# Minibinder mutations against an actinomycete NifU-like protein

The target was a NifU-like protein from Actinomycetes, and the sequence used may represent just one domain of it.

Target sequence: MTEPEKIEQFRRTLAQDGYHLAVAESPGSVVVTITADPESCNDCLAPKAVLRGMLAPALGVPPEDIELRYPGEAGEDTEGKNT

The binding site was mostly helical, with a hydrophobic patch bordered by polar side chains and a loop. The starting design, a 64-residue minibinder, met it chiefly through its first two helices.

Starting binder: SKELIRMIRRYIERNRGSLALSFVKMVVIFLENNGLKEKRKDLYDLALEVIREIEAARAAAAHQ

Backbone model:
Amino acid sequence: MTEPEKIEQFRRTLAQDGYHLAVAESPGSVVVTITADPESCNDCLAPKAVLRGMLAPALGVPPEDIELRYPGEAGEDTEGKNT
Amino acid sequence: SKELIRMIRRYIERNRGSLALSFVKMVVIFLENNGLKEKRKDLYDLALEVIREIEAARAAAAHQ
Repeated sequence: MTEPEKIEQFRRTLAQDGYHLAVAESPGSVVVTITADPESCNDCLAPKAVLRGMLAPALGVPPEDIELRYPGEAGEDTEGKNT
Repeated sequence: SKELIRMIRRYIERNRGSLALSFVKMVVIFLENNGLKEKRKDLYDLALEVIREIEAARAAAAHQ
């Protein structure tokens, strides 16, 4: 069961910095999209693994069922961790 | 899990000067909502300290 109150807490908190959390639930998966206002830092968010881990209990799904999309990576194949 | 907590702590410690205030507040909310405030008190206290630092910096900038 998704806990809407916990997700709303995260949404309000992100909005204070100009980040907008959008959740799209479907059978077997949850797509979470974060967008940023023009003045917000696109690179200031934690690695996806961390954010999925924190969101998973509030969404009521395991972290692997969360498809997380960060600002600035839409339509790009960037991993950011390869040297 | 313990790995998540370690990742959060390292991220905060390494990026303290550049963290989004909202992310650090999310850490506090996460710990409270999952009953980890006392079990992970060192992380909880660190997150609160970083929040205060960021808020003080923002207040100083906004005052001008």

All structures and outcomes described here were computed, and none was measured in an experiment. Each mutant was built from the baseline, the top-ranked design at that point, and compared with it.

## Phenylalanine in place of Leu4

Leu4, in the binder's first helix, rested against the target's Val50 and Gly53. Putting phenylalanine there was predicted to be harmless but brought no gain, so the baseline stood. The ring kept both neighbors and reached the target's Met54, while the binder's Ile8 lost touch with that methionine. One hydrophobic contact may simply have replaced another.

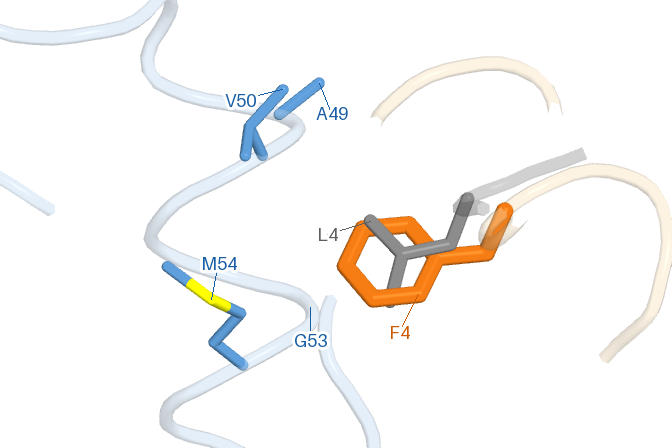
Phenylalanine in place of Leu4 near the target's Val50, Gly53 and Met54, with the old side chain in gray, the new one in orange and target residues in blue. Here and below, any dashes link polar atoms that lie close in one sampled model; the description keeps to bonds found in a majority of the models.

## Asparagine in place of Leu4

Next, the same leucine, lying on the target's Val50 and Gly53, became a small polar asparagine. The mutant ranked level with the baseline and was not adopted. Asn4 touched only Gly53, which suggested that the contact between this position and Val50 contributed little.

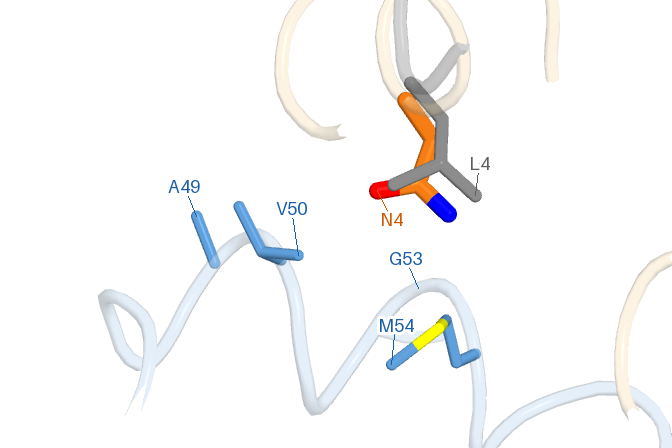
Asparagine in place of Leu4, shown with the target's Ala49, Val50, Gly53 and Met54.

## Aspartates in place of Lys25 and Asn33

Both residues sat in the binder's second helix. Lys25 lay against the target's Thr13 and hydrogen-bonded to Gln16, while Asn33 met the target's Lys6 and hydrogen-bonded to Gln9. Changing both to aspartate was predicted to diminish binding severely, and the pair was dropped.

The mutant could not be placed reliably on the target, so its contacts were unknown. Aspartate is shorter than lysine, lacks asparagine's amide donor and is a poor helix former. Any of these could have mattered, and neither mutation could be blamed individually.

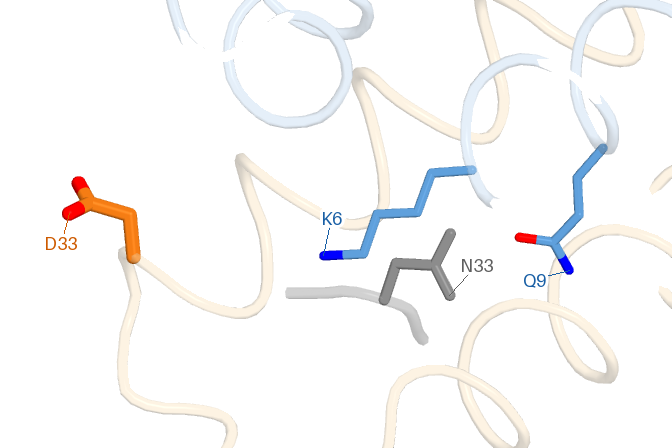
Aspartate in place of Asn33 beside the target's Lys6 and Gln9, with the mutant overlaid on the earlier design's pose.

## Isoleucine in place of Met26

From the middle of the second helix, Met26 reached the target's Phe10, Thr13, Leu14, Leu51 and Met54. Isoleucine here left predicted binding essentially unchanged, and methionine stayed. Ile26 held all of these contacts except Leu51, and the binder's Ala20 picked up the target's Tyr19. A hydrophobic side chain of similar volume apparently filled the space well enough.

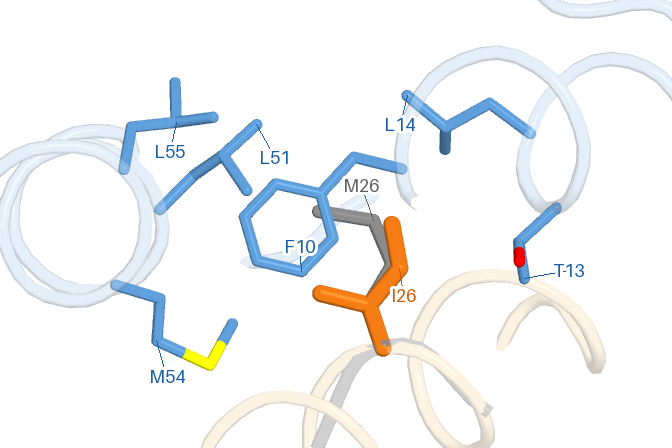
Isoleucine in place of Met26 among the target's Phe10, Thr13, Leu14, Leu51 and Met54.

## Leucine in place of Ile8

Ile8 of the first helix leaned on the target's Met54. Its isomer leucine was neither superior nor inferior by the score, so the baseline was retained. Leu8 touched the target's Val50 as well as Met54, but this modest rearrangement of hydrophobic surface seemed to add nothing.

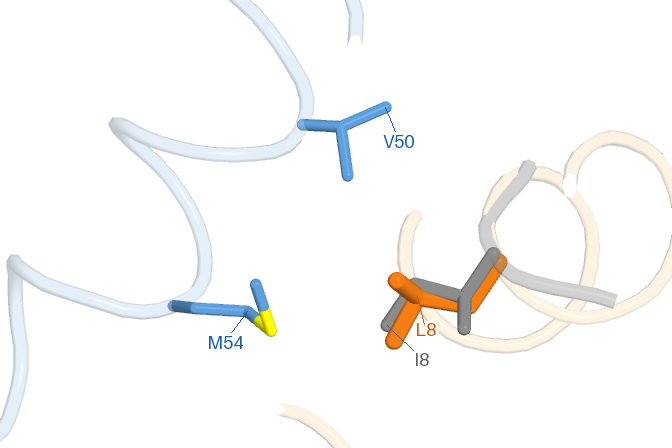
Leucine in place of Ile8, next to the target's Val50 and Met54.

## Glutamate in place of Ile29

Ile29, in the second helix, contacted the target's Gln9, Phe10 and Thr13. The glutamate mutation was predicted to boost binding, and this mutant became the baseline.

Glu29 kept all three neighbors and added a hydrogen bond to Thr13. Two of those neighbors were polar, so glutamate probably suited this border of the hydrophobic patch: its methylene groups could still lie against the target while its carboxylate accepted a hydrogen bond.

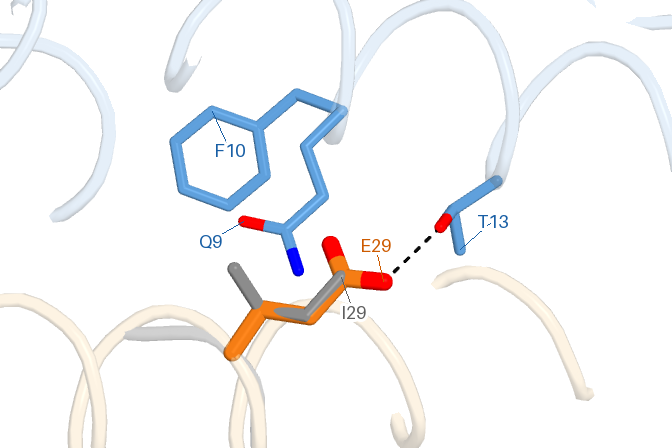
Glutamate in place of Ile29, with the target's Gln9, Phe10 and Thr13.

## Tyrosine in place of Leu4

In the baseline that now carried Glu29, Leu4 still touched the target's Val50 and Gly53. With tyrosine there, the mutant ranked worse and was set aside. Tyr4 contacted only Gly53, and the binder's Ile8 gained Val50.

The contacts did not explain the decline. Asparagine had given up Val50 without cost and phenylalanine had shown that a ring could fit, although both were tested before Glu29 was added.

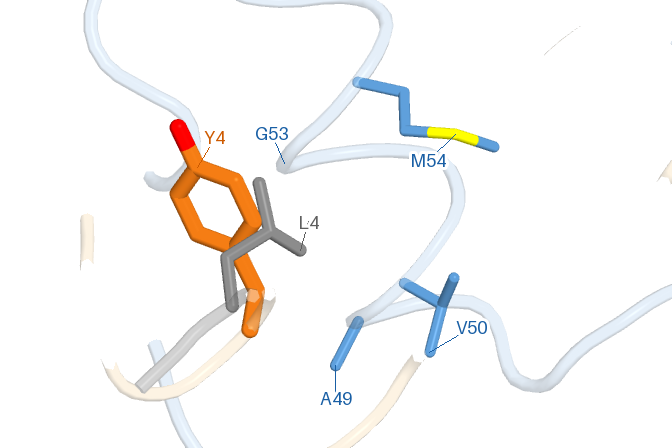
Tyrosine in place of Leu4, near the target's Ala49, Val50, Gly53 and Met54.

## Phenylalanine in place of Met26

In this baseline, Met26 nestled among the target's Phe10, Leu14 and Met54. Phenylalanine proved inferior by the score and was not kept. The ring retained Phe10 and Met54, lost Leu14, and reached the target's Leu51 and Leu55. Since isoleucine had been tolerated, the likely problem was shape, with a broad, rigid ring fitting less comfortably than an aliphatic chain.

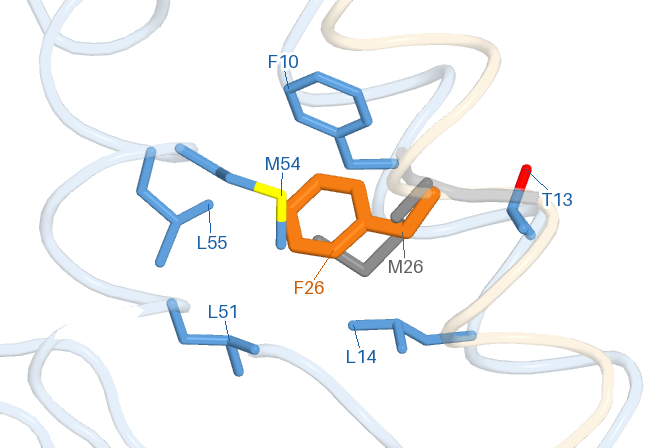
Phenylalanine in place of Met26, surrounded by the target's Phe10, Leu14, Leu51, Met54 and Leu55.

## Tyrosine in place of Phe23

Phe23, early in the second helix, lay against the target's Ala46, Val50, Leu51 and Met54. Adding a hydroxyl to make tyrosine was predicted to be harmful, so phenylalanine remained. Tyr23 had the same neighbors, and the binder's Tyr11 gained a contact with the target's Leu45. The hydroxyl probably paid a price for leaving water, since it found no hydrogen-bond partner on this nonpolar part of the target.

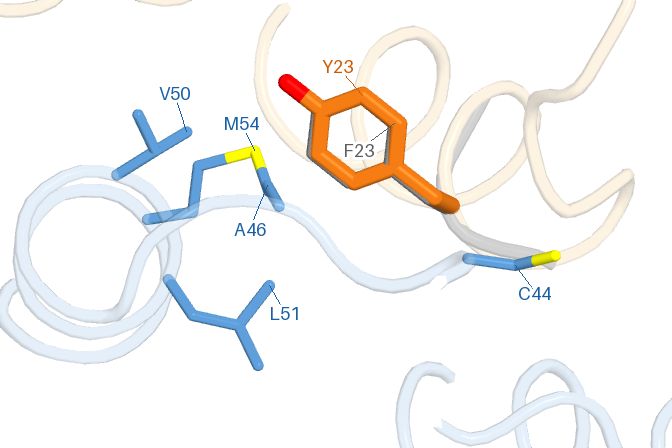
Tyrosine in place of Phe23, with the target's Ala46, Val50, Leu51 and Met54.

## Arginine in place of Met7 and tyrosine in place of Leu21

Met7 in the first helix only grazed the target's Ala49 and Val50. Leu21, at the start of the second helix, hydrogen-bonded through its backbone to the target's Asp17. With arginine at 7 and tyrosine at 21, the mutant ranked better, and both mutations entered the baseline.

Each new residue made the same contacts as the old one. Elsewhere, the binder's Met26 gained the target's Thr13 and Leu51, while the binder's Tyr11 lost its hydrogen bond to the backbone of the target's Leu45. The binder may have settled a little differently, but the contacts offered no clear explanation, and the credit could not be divided.

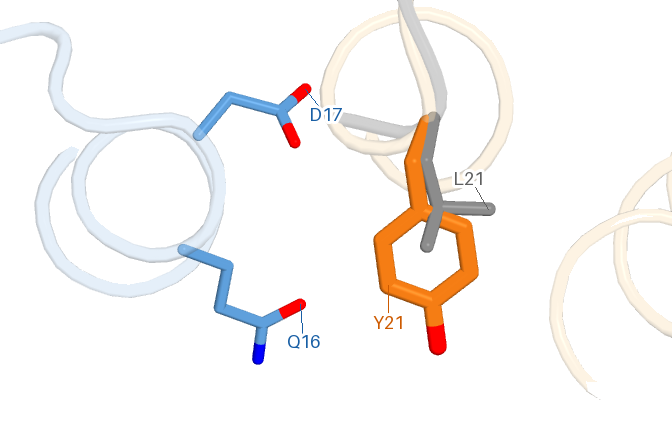
Tyrosine in place of Leu21, beside the target's Gln16 and Asp17.

## Leucines in place of Tyr11 and Lys25

Tyr11 of the first helix covered the target's Ala46 and Pro47, and Lys25 ran along the target's Thr13 and Gln16, hydrogen-bonding to the latter. Leucine at both positions was predicted to diminish binding, and the baseline was left as it was.

Leu11 touched Pro47 and Val50 but not Ala46, Leu25 kept only Thr13, and the binder's Arg7 came into fuller contact with Val50. Losing the ring over the target's loop, the bond to Gln16, or both could have accounted for the result.

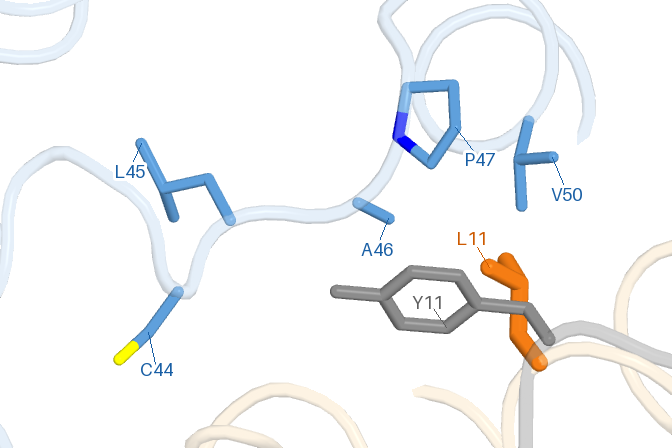
Leucine in place of Tyr11, near the target's Ala46, Pro47 and Val50.

## Tyrosine in place of Asn33

Late in the second helix, Asn33 touched the target's Lys6 and hydrogen-bonded to Gln9. Tyrosine made no real difference to the ranking and was not carried forward. The ring spread across the target's Met1, Lys6, Gln9 and Phe10 without that hydrogen bond, and the binder's Glu29 bonded to Gln9 instead. The gains and losses may have canceled out.

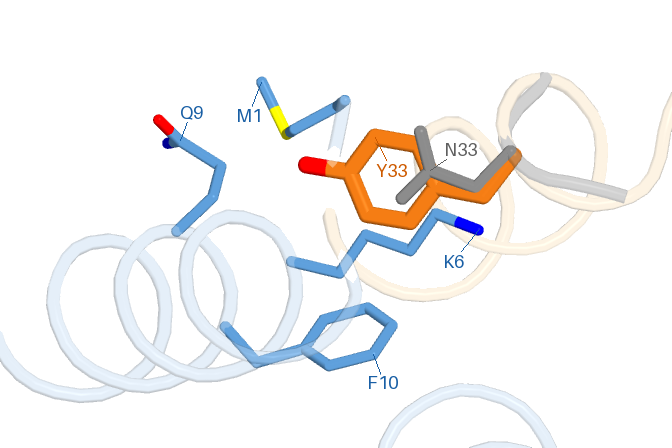
Tyrosine in place of Asn33, with the target's Met1, Lys6, Gln9 and Phe10.

## Asparagine in place of Leu4 and glutamine in place of Tyr21

Leu4 sat on the target's Val50 and Gly53, and the backbone of Tyr21 bonded to the target's Asp17. The mutant with asparagine at 4 and glutamine at 21 was far inferior by the score and was discarded.

Asn4 left Val50 but hydrogen-bonded to the backbone of Gly53, and Gln21 preserved the bond to Asp17. The binder's Tyr11 regained its bond to the target's Leu45, its Ala20 touched the target's Tyr19, and its Met26 lost the target's Thr13. These shifts did not explain so large a drop. Asn4 alone had been harmless in the starting design, which cast suspicion on Gln21, but that mutation was never tested by itself.

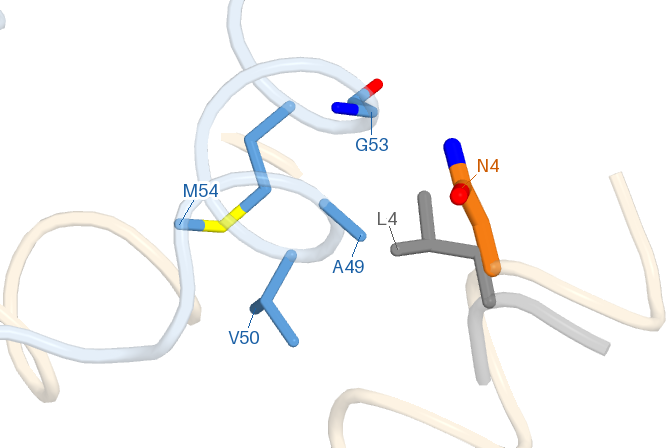
Asparagine in place of Leu4, alongside the target's Val50, Gly53 and Met54.

## Leucine in place of Ala20

Ala20, in the loop leading into the binder's second helix, made only glancing contact with the target's Asp17, Tyr19 and Cys44. Leucine was predicted to be helpful and joined the baseline. The longer side chain settled against the target's Tyr19, Cys44 and Leu45. It probably buried hydrophobic surface between a strand and a loop of the target that alanine was too short to cover.

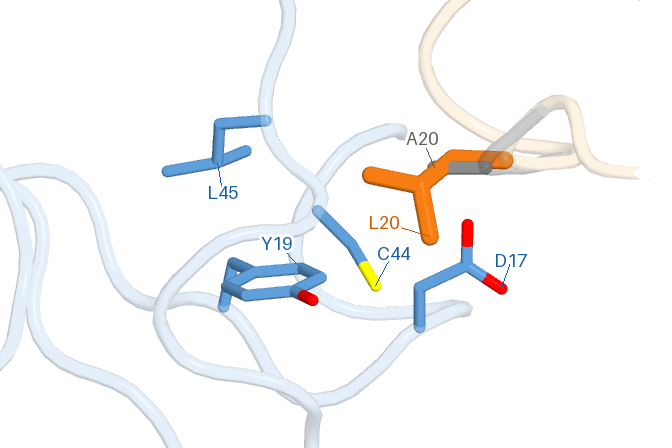
Leucine in place of Ala20, with the target's Asp17, Tyr19, Cys44 and Leu45.

## Leucine in place of Val27

Val27 of the second helix pressed against the target's Met54. The leucine mutant ranked worse, so valine was retained. Although larger, Leu27 only brushed Met54. Valine branches close to the backbone, which may have put a methyl group just where the contact needed it.

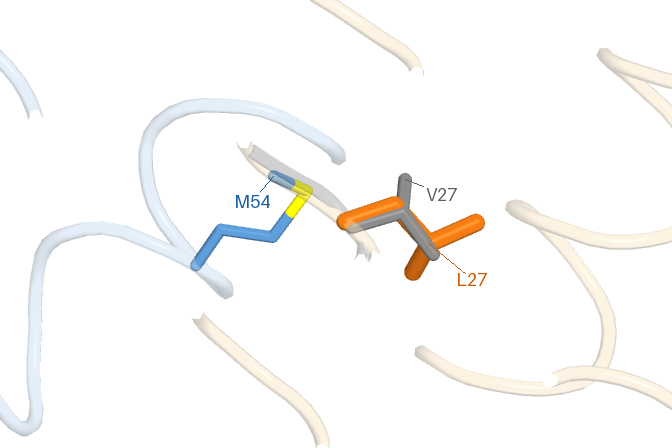
Leucine in place of Val27, next to the target's Met54.

## Serine in place of Met26

Met26 now contacted the target's Phe10, Thr13, Leu14 and Met54. Serine was predicted to be very harmful and was rejected. No dependable model of the complex emerged, but so small and polar a residue would presumably have left a cavity in the hydrophobic center. Together with the isoleucine and phenylalanine mutants, this pointed to a need for a medium-sized aliphatic side chain.

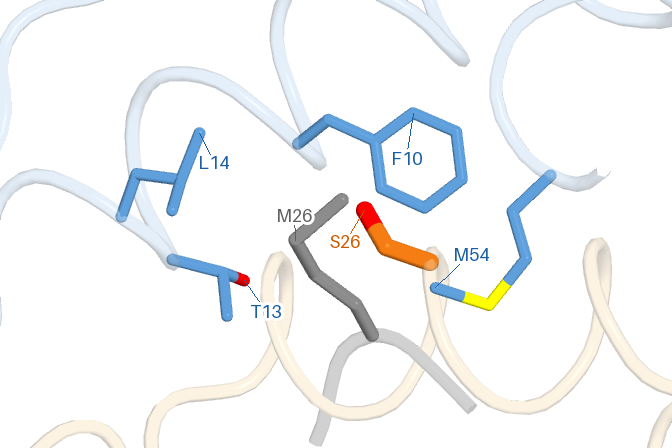
Serine in place of Met26 near the target's Phe10, Thr13, Leu14 and Met54, with the mutant superimposed on the earlier design's pose.

## Phenylalanine in place of Asn34

Asn34, toward the end of the second helix, touched the target's Pro57. Phenylalanine there diminished predicted binding and was not adopted. The ring reached the target's Lys6, Pro57 and Ala58, but the binder's Phe30 lost Pro57. The added bulk may have disturbed a more useful contact one helical turn away.

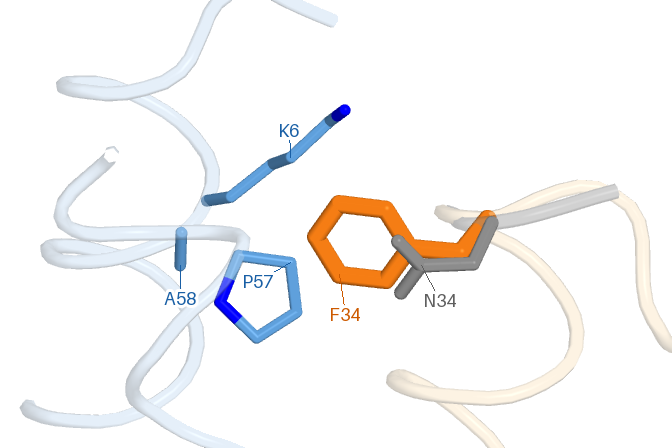
Phenylalanine in place of Asn34, among the target's Lys6, Pro57 and Ala58.

## Valine in place of Phe30

Phe30, also in the second helix, spanned the target's Met54 and Pro57. With valine, the mutant ranked much worse, and the baseline stood. Val30 reached only Met54, and the binder's Asn34 lost Pro57 too. The large ring had likely helped seat this end of the helix on the target.

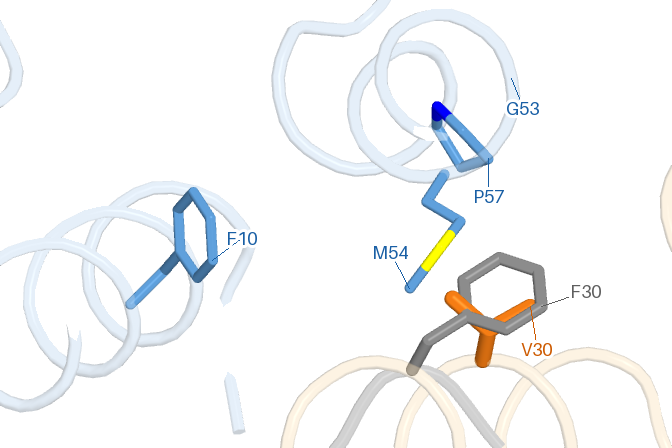
Valine in place of Phe30, with the target's Phe10, Gly53, Met54 and Pro57.

## Phenylalanine in place of Tyr11

Tyr11 still lay over the target's Ala46 and Pro47. Removing its hydroxyl to give phenylalanine produced a mutant inferior by the score, so tyrosine stayed. Phe11 had the same neighbors, leaving the cause unclear. Tyr11 had hydrogen-bonded to the backbone of the target's Leu45 in some earlier models, which hinted at a role for the hydroxyl, but that bond was absent from this baseline.

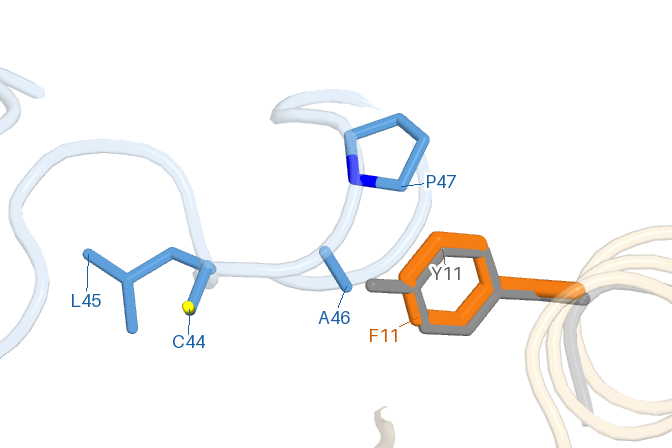
Phenylalanine in place of Tyr11, beside the target's Cys44, Leu45, Ala46 and Pro47.

## The final design

The best design overall carried arginine in place of Met7, leucine in place of Ala20, tyrosine in place of Leu21 and glutamate in place of Ile29. It ranked far better than the starting design, and its interface was predicted with confidence.

Final binder: SKELIRRIRRYIERNRGSLLYSFVKMVVEFLENNGLKEKRKDLYDLALEVIREIEAARAAAAHQ

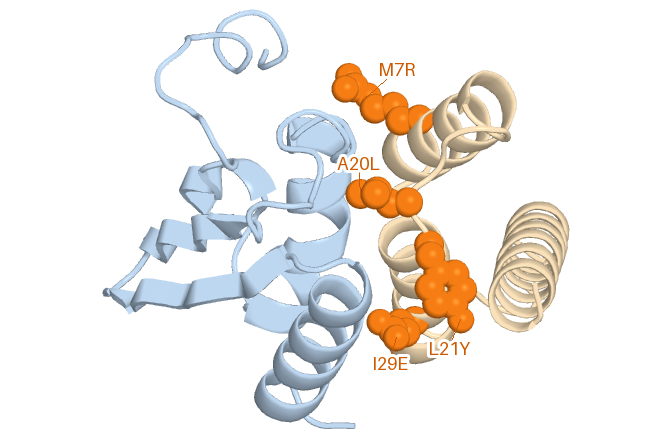
The whole final complex, with the target in pale blue, the binder in pale orange and the side chains that differ from the start as orange spheres.

## What this target wanted from a binder

The predictions favored a closely fitted hydrophobic face on the binder's second helix, covering the target's Phe10, Leu14, Val50, Met54 and Pro57. That meant phenylalanine at binder positions 23 and 30, methionine or isoleucine at 26, and valine at 27. Leucine at 20 extended the coverage to the target's Tyr19, Cys44 and Leu45, and tyrosine was preferred at 11, over the target's Ala46 and Pro47.

Along the polar border, the predictions favored glutamate at 29, bonded to the target's Thr13. The final model also kept hydrogen bonds from the binder's Ser22 and Tyr21 backbone to the target's Asp17, from its Lys25 to the target's Gln16, and from its Asn33 to the target's Gln9. The binder's Arg58 formed a salt bridge with Asp17, though neither it nor Ser22 was mutated. Arg7 and Tyr21 were supported only as a pair, while binder positions 4, 8 and 33 allowed some variation.

The predictions weighed most heavily against small residues at binder positions 26 or 30, paired aspartates at 25 and 33, and asparagine at 4 combined with glutamine at 21. They also disfavored tyrosine at 4 or 23, phenylalanine at 11, 26 or 34, leucine at 27, and paired leucines at 11 and 25. Extra bulk paid off where it appeared to fill an open space, but touching more of the target did not by itself improve predicted binding.